# Side-chain changes in a minibinder against 3-oxoacyl-[acyl-carrier protein] reductase

The starting design was a 68-residue minibinder modelled against 3-oxoacyl-[acyl-carrier protein] reductase from Actinomycetes.

Target sequence: MVNNAGIFPAGPTADTLESDFDATFNTNVKVPYFLVAELAPLMVAHGGGSIINVTTMVAEFCMAGMALYGASKAALVLLTKSWAAEFGAQGVRVNAVSPGPTQTEGTAVFGDEAIAQLVSTVPAGRSAQPEEIADAIVYLATERSSFVQGAILPVDGGRIAV

Starting design: GDSDDDAPKTVTLFPDGTLTVEEDDDDEDLLPNTLTINTSPDTVLTPEALEQLKELVREGPPHIIIRN

Here is the predicted structure of the unmutated complex.
């Protein structure tokens, strides 16, 4: 797992290493693809269930330096919707949460000024706690969301709305 | 289903194609019958890792979370 923001494959497109490209698409696209390919049929055989993917707000709008990461997560957004269409009639729901800035060990290494700039455009005026992302995942996993299919649920304090 | 199979589980996939399974019997933040799969940039889905994952899913977790 890419375990914090200090290790993000970011920068000018011209500086992109093929190895960073391959690693990014491997973790964000290829591995999820084949996990679903192998596991979703078994879930159907067991009477259904739910799959929750984790995307990001930058899959829906871009920032300079985020082309590789944003593109890989945008692919996962479309895959989420495609899998919802494929498995929905068979009792498997497929959705995603789309986090904004979240207080993690990775974001703590940026320092206070960088974090303040990151959250300055968030209507809620702060980053999320990890528990706030987890709560959205629980909602999508339970019967409270029984008619939610192919949704990309923003959990970003309003950031994508503005 | 089986009571031991109801506990939330976290699977971590490693670059060498191995995996670990952690059972979180006391984790009140996760739903019963939930399988969380953590991936990394160098994750390799070997036939052996996939068969272990399939066995966990055959035991009945209806909720799969893919984290990357």
């Amino acid at each position: 797992m890419v375990n914090n923001a200090g290790i993000f494959p970011a920068g000018p497109t011209a500086d992109t290493l093929e190895s960073d490209f391959d690693a990014t698409f491997n973790t964000n696209v290829k591995v999820p693809y084949f996990l679903v390919a192998e596991l979703a049929p078994l879930m159907v055989a067991h009477g259904g269930g739910s799959i929750i993917n984790v995307t990001t707000m930058v899959a829906e709008f871009c920032m300079a330096g985020m082309a590789l990461y944003g593109a890989s997560k945008a692919a996962l957004v479309l895959l989420t919707k495609s899998w919802a269409a494929e498995f929905g009639a068979q009792g498997v729901r497929v959705n995603a949460v789309s986090p904004g800035p979240t207080q993690t060990e990775g974001t703590a290494v940026f320092g206070d000024e960088a974090i303040a700039q990151l959250v300055s455009t968030v209507p809620a005026g702060r980053s999320a706690q990890p528990e706030e992302i987890a709560d959205a995942i629980v909602y999508l996993a339970t019967e409270r969301s029984s008619f939610v299919q192919g949704a990309i649920l923003p959990v970003d304090g309003g950031r994508i709305a503005v | 289903g089986d009571s031991d199979d109801d506990a939330p589980k976290t699977v971590t996939l490693f670059p060498d194609g191995t995996l670990t399974v952690e059972e979180d019997d006391d984790d009140e933040d996760l739903l019963p019958n939930t399988l969380t799969i953590n991936t990394s940039p160098d994750t390799v889905l070997t036939p052996e890792a996939l068969e272990q994952l399939k066995e966990l899913v055959r035991e009945g977790p209806p909720h799969i979370i893919i984290r990357n």

The binder's fourth strand paired with a target strand, making backbone hydrogen bonds to S50 and I52. The binder's third strand, adjoining loops and helix lay along the target's helical surface from A23 to M43, where hydrophobic contacts were joined by a salt bridge between binder K54 and target E38.

All structures and outcomes here come from a structural model, so the effects are plausible predictions that no experiment has checked. Each step changed binder residues in the best design so far, called the template, and was compared with it.

## Step 1: I66->V and N68->R

With I66->V and N68->R, the design was expected to be a weaker binder and was set aside. In the fourth strand, the shorter valine kept target P32 and added a backbone bond to target V54, but no longer reached L35. At the binder's end, asparagine had hydrogen-bonded to target T27, N28 and K73, whereas arginine merely rested against A5 and T27. Either loss could have mattered.

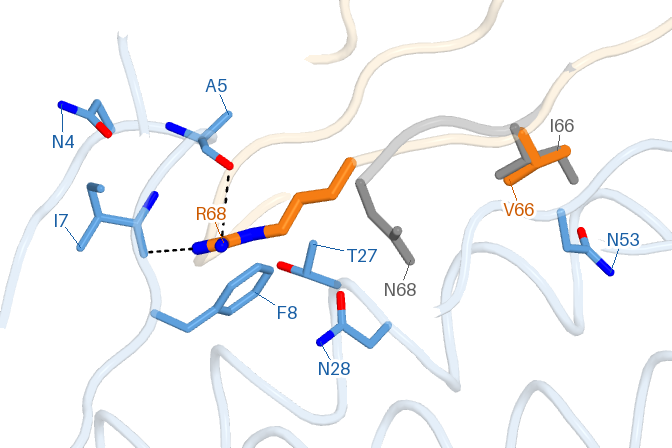
N68->R and I66->V near target A5, T27, N28 and N53, with old side chains gray, new ones orange and target residues blue. Here and below, any dashes link polar atoms that lie close in one sampled model; a bond that most other predictions lack is treated as absent in the text.

## Step 2: P62->D

P62->D left the design an equally good predicted binder, more or less, and the template stayed. At the start of the fourth strand, aspartate made the same backbone bond to target S50 as proline had. Its carboxylate found no partner, which may explain the lack of benefit.

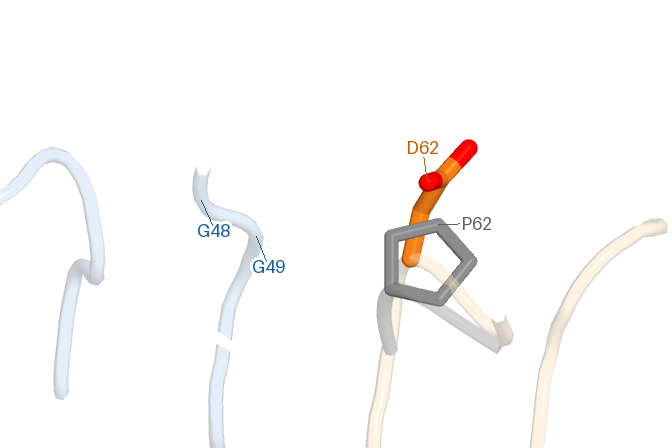
P62->D beside target G48 and G49.

## Step 3: L31->H and P62->R

L31->H with P62->R gave a better predicted binder, which became the template. Arginine kept the bond to target S50 and added hydrogen bonds to the backbone of G47 and G48, a glycine loop with exposed peptide groups. In a binder loop, histidine retained only target T142 from leucine's patch of V138, A141 and T142. The new bonds offered a plausible explanation, though neither change was tried alone.

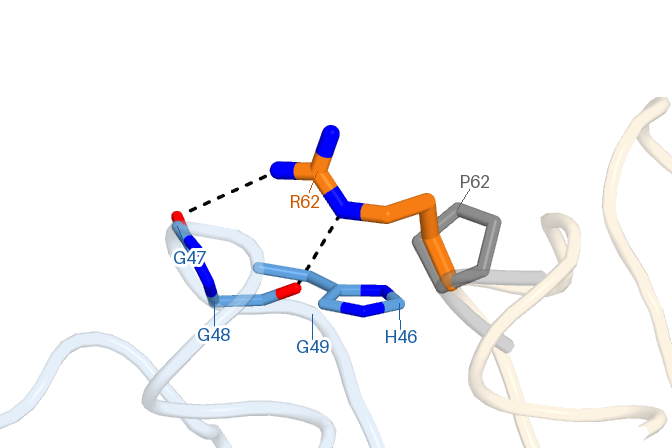
P62->R beside the target stretch from H46 to G49.

## Step 4: S40->Q and V57->R

The design carrying S40->Q and V57->R was expected to be a much weaker binder and was dropped. Binder position 40, in a loop, lost its backbone hydrogen bond to target T27, as did the side chain of binder T39. After the binder's helix, valine had leaned on target L39, while arginine found no lasting contact. A long, charged side chain probably suited that greasy surface poorly, although the two effects could not be separated.

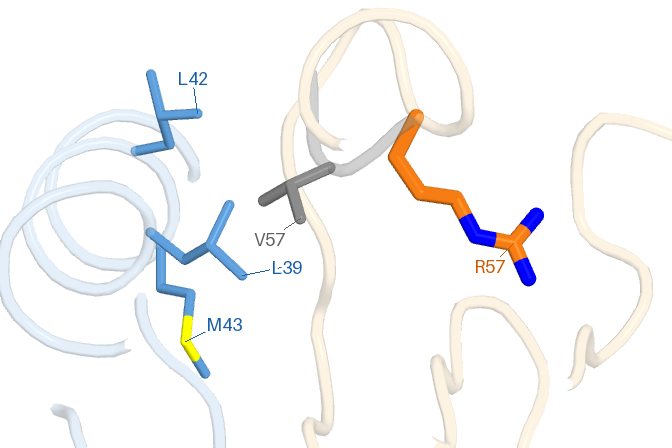
V57->R near target L39, L42 and M43.

## Step 5: S40->E and P41->Y

Combining S40->E and P41->Y produced a better predicted binder, and both were carried forward. In the template, proline had touched target I7. Tyrosine covered I7, P9 and A23 and hydrogen-bonded to target D20, making use of both its ring and its hydroxyl. Glutamate only grazed target T27, but neighbouring binder D42 now made a backbone bond to that residue. Tyrosine looked the likelier contributor, though it was not isolated.

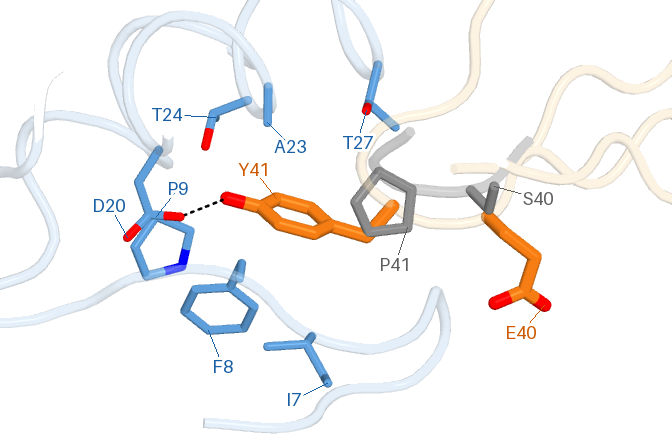
P41->Y and S40->E near target I7, P9, D20, A23 and T27.

## Step 6: K54->N

On its own, K54->N made a poorer predicted binder and was not kept. From the binder's helix, lysine had lain against target L42 and formed a salt bridge with E38. Asparagine still touched L42 and hydrogen-bonded to E38, which suggested that a neutral bond was an incomplete substitute for the charge pair.

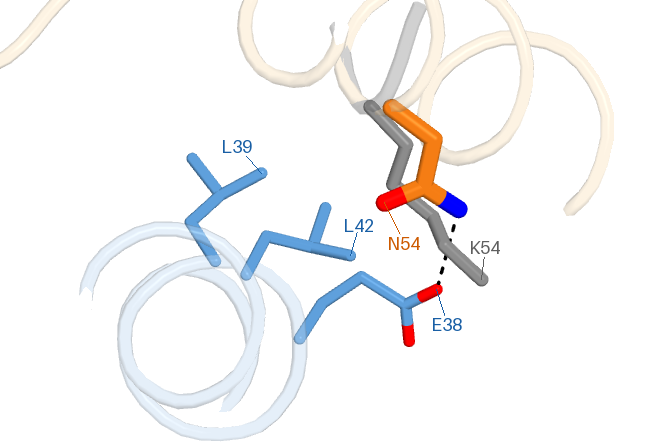
K54->N facing target E38, L39 and L42.

## Step 7: L13->Y and T39->I

A poorer predicted binder came from L13->Y with T39->I, so the template stood. In the binder's first strand, leucine had only brushed target V31, and tyrosine reached L35. In the third strand, isoleucine added target P32 and L35 to threonine's contacts with T27 and V31. However, binder I66 lost target L35 and binder I64 lost target L39. The added bulk may have displaced existing packing.

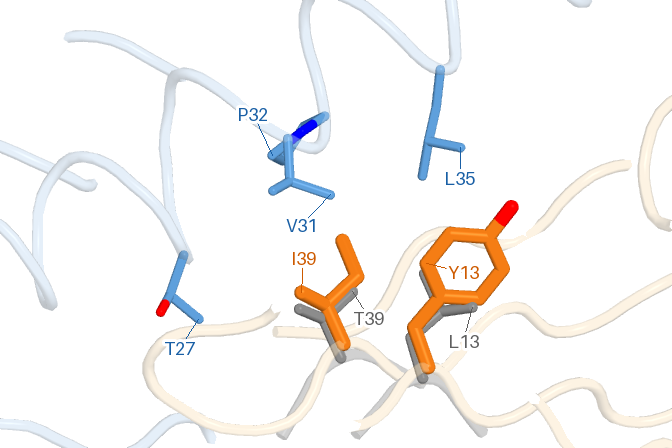
T39->I and L13->Y near target T27, V31, P32 and L35.

## Step 8: L50->S and R62->V

After L50->S and R62->V, the design was expected to be a weaker binder, and neither change was kept. In the binder's helix, serine replaced leucine's packing against target E38 with a hydrogen bond. Valine paired with the backbone of target G48 and S50 and touched M43, but lacked arginine's contacts with H46. Binder I37 and Y41 also lost target L35 and P9, respectively, so the cost could not be pinned on one site.

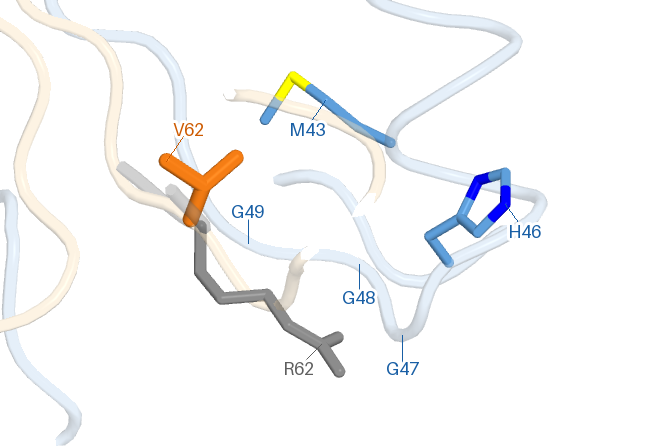
R62->V near target M43, H46, G47 and G48.

## Step 9: K54->P

K54->P gave a far poorer predicted binder and was discarded. Proline touched target L39 and L42, but the salt bridge to E38 was gone, and binder V57 came away from target L42. Proline also lacks the backbone NH that a helix uses, so strain in the binder's helix may explain why it cost more than asparagine.

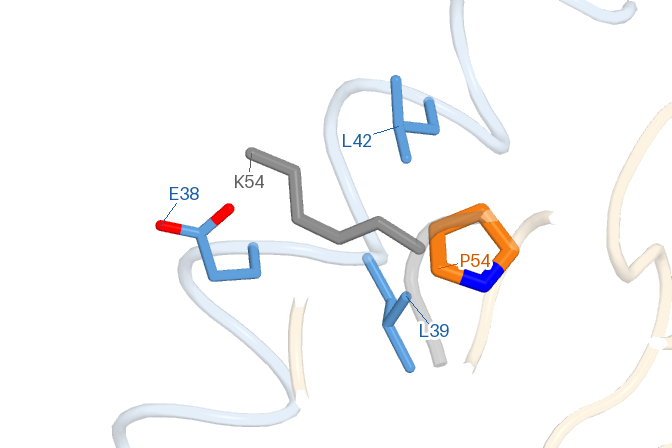
K54->P facing target E38, L39 and L42.

## Step 10: D42->F

With D42->F, the design was expected to be a much weaker binder, leaving the template in place. Phenylalanine kept this loop position against target A23 but lost the backbone bond to T27. Next door, binder Y41 lost its hydrogen bond to target D20. The large ring probably disturbed the fit of the loop as a whole.

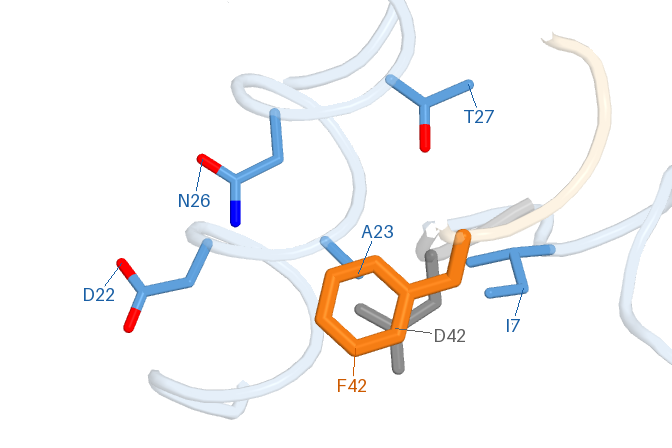
D42->F near target A23, N26 and T27.

## Step 11: R62->F

The single change R62->F yielded a better predicted binder and the next template. Arginine's side-chain bonds to the backbone of target H46 and G48 disappeared, and phenylalanine paired with G48 and S50 through its own backbone. Binder E59 now rested on target H46, and binder G60 made a backbone bond to it. The ring had no clear packing partner, so the gain may have come indirectly, through the seating of the preceding loop.

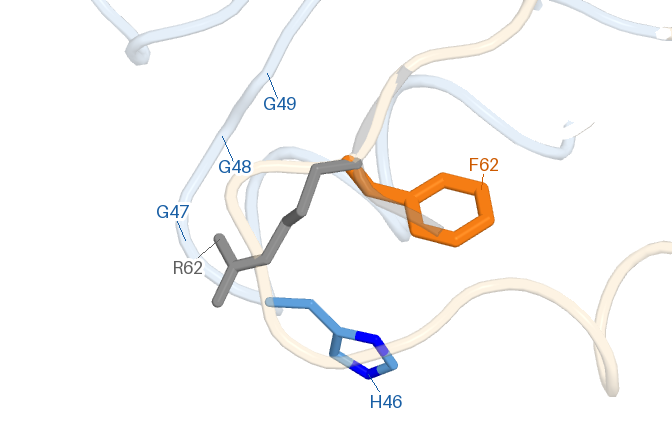
R62->F beside the target stretch from H46 to G49.

## Step 12: R58->Y and F62->Y

R58->Y and F62->Y together made a poorer predicted binder and were left behind. Loop position 58 hardly reached target H46 with either side chain, and tyrosine at 62 kept the backbone bonds to target G48 and S50. Binder E59 lost its contact with target H46, but otherwise the contacts did little to explain the result.

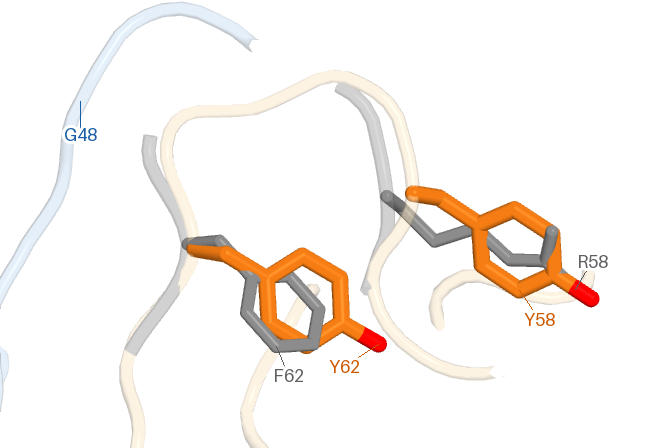
F62->Y and R58->Y, with target G48.

## Step 13: F62->V and I65->N

The pair F62->V and I65->N was rejected as a far poorer predicted binder. Valine kept the backbone bond to target S50 but lost G48, and binder E59 and G60 let go of target H46. Further along the strand, isoleucine had covered target I52 and I137, while asparagine touched only I137. A polar amide was probably ill suited to that hydrophobic patch, though its share of the loss was unknown.

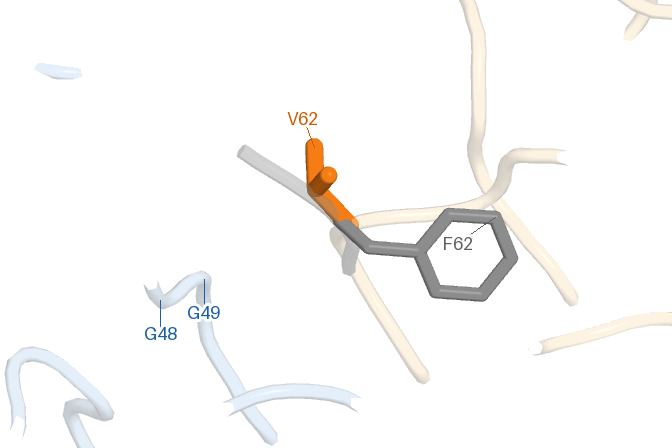
F62->V beside target G48 and G49.

## Step 14: K54->F and F62->L

Introducing K54->F and F62->L gave a design expected to be a weaker binder, and the template remained. Leucine preserved the strand pairing and added target M43. Phenylalanine at 54 spread across target E38, L39 and L42 but could form no salt bridge. Extra hydrophobic contact apparently did not make up for the missing charge, the missing ring at 62, or both.

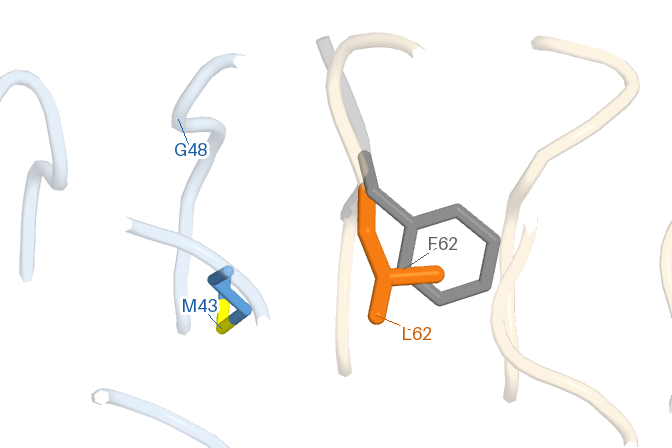
F62->L near target M43 and G48.

## Step 15: D42->N and P61->I

D42->N with P61->I was a poorer predicted binder and went no further. Asparagine reproduced aspartate's contacts with target A23 and T27. Just before the fourth strand, proline had skimmed target G47 to G49 and E143, whereas isoleucine skimmed M43. Binder E59 and G60 both lost target H46, hinting that proline had helped shape this loop, although a cost from the lost charge at 42 remained possible.

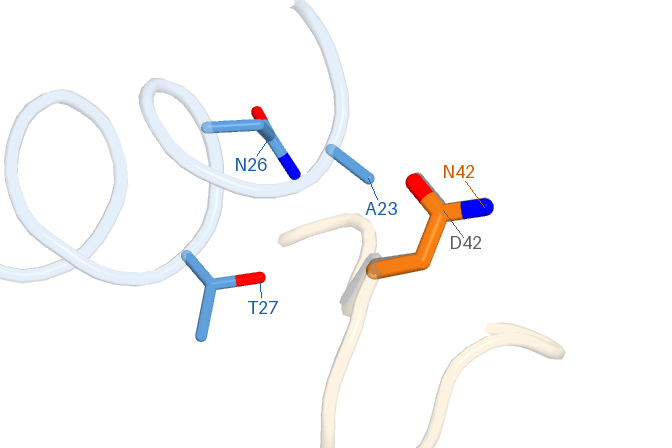
D42->N near target A23, N26 and T27.

## Step 16: L53->M and V57->S

With L53->M and V57->S, the design was expected to be a weaker binder and was not adopted. Methionine in the binder's helix settled against target L35, which leucine had scarcely reached. Valine had lain loosely by target L39, L42, M43 and H46, and serine stayed near only L42 and H46. Binder E59 lost target H46 as well. Reduced hydrophobic cover at 57 was one possible cause.

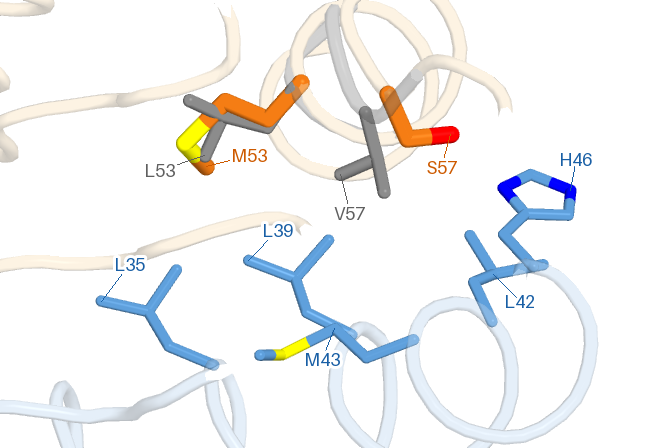
V57->S and L53->M near target L35, L39, L42, M43 and H46.

## Step 17: L50->I

L50->I made neither a better nor a poorer predicted binder to any clear degree, so leucine stayed. Isoleucine lay against target E38 as leucine had, suggesting that this helix position tolerated either shape. New backbone bonds, from binder T43 to target N26 and from binder V57 to target H46, brought no evident benefit.

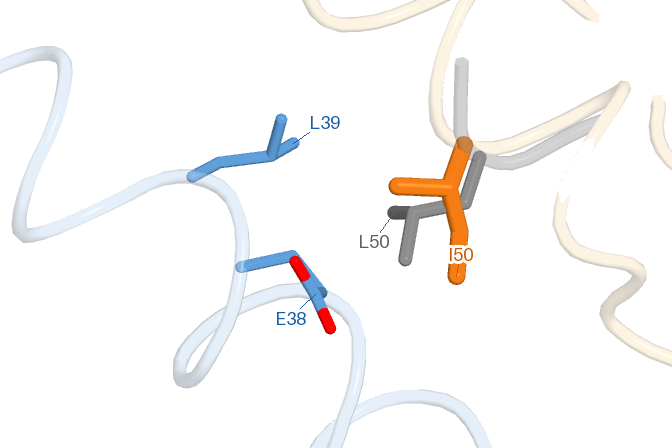
L50->I near target E38 and L39.

## Step 18: I64->T

I64->T alone gave a design expected to be a much weaker binder, and it was discarded. In the middle of the fourth strand, isoleucine had nestled against target L39 and M43 while its backbone paired with S50 and I52. Threonine held no stable contact, the binder shifted, and its links to target H46 and G48 were lost. Threonine is also beta-branched, so the missing hydrophobic bulk and added polarity were the likely causes.

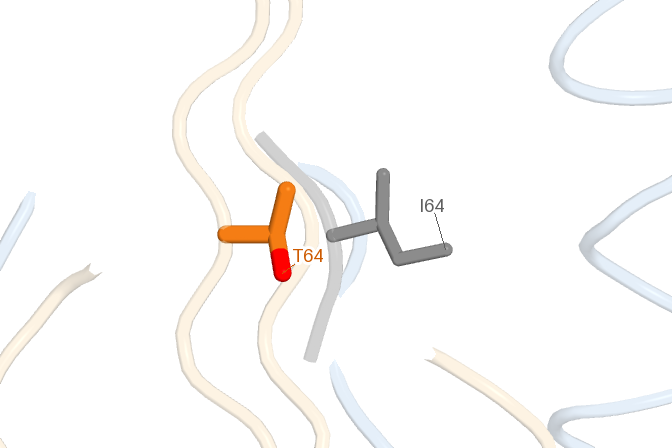
I64->T, with the old binder laid onto the new pose and no target residue close enough to be drawn.

## The final design

The best design came from step 11 and differed from the start by L31->H, S40->E, P41->Y and P62->F. It was a far better predicted binder than the starting design, and its interface was modelled with confidence, although binder D29 sat near the like charge of target D135.

Final design: GDSDDDAPKTVTLFPDGTLTVEEDDDDEDLHPNTLTINTEYDTVLTPEALEQLKELVREGPFHIIIRN

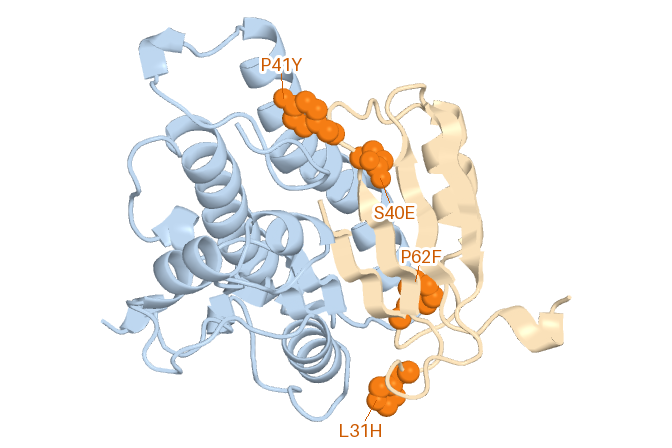
The whole final complex, with the target pale blue, the binder pale orange and the side chains that differ from the start as orange spheres.

## What the target wants from a binder

The predictions favored a binder strand paired with the target backbone from G48 to V54 and anchored by hydrophobic side chains. The clearest case was isoleucine at binder position 64, against target L39 and M43. Paired changes also supported isoleucines at 65, over target I52 and I137, and at 66, over P32 and L35, along with asparagine at 68 for the polar site at target T27, N28 and K73. Phenylalanine was preferred at binder position 62, with the preceding loop seated on target H46.

Along the target's helices, the predictions favored lysine at binder position 54 opposite target E38, and either leucine or isoleucine at 50. At the far end, they favored tyrosine at binder position 41, tested together with glutamate at 40, reaching target P9, A23 and D20. Aspartate at 42 kept that loop against target T27.

The clearest things to avoid were a polar residue at binder position 64, loss of the charge or insertion of proline at 54, and a bulky ring at 42. Polar replacements at 57 and 65 also fared poorly, though only in pairs. Added hydrophobic contact did not by itself make a better predicted binder when existing packing or polar bonds were given up.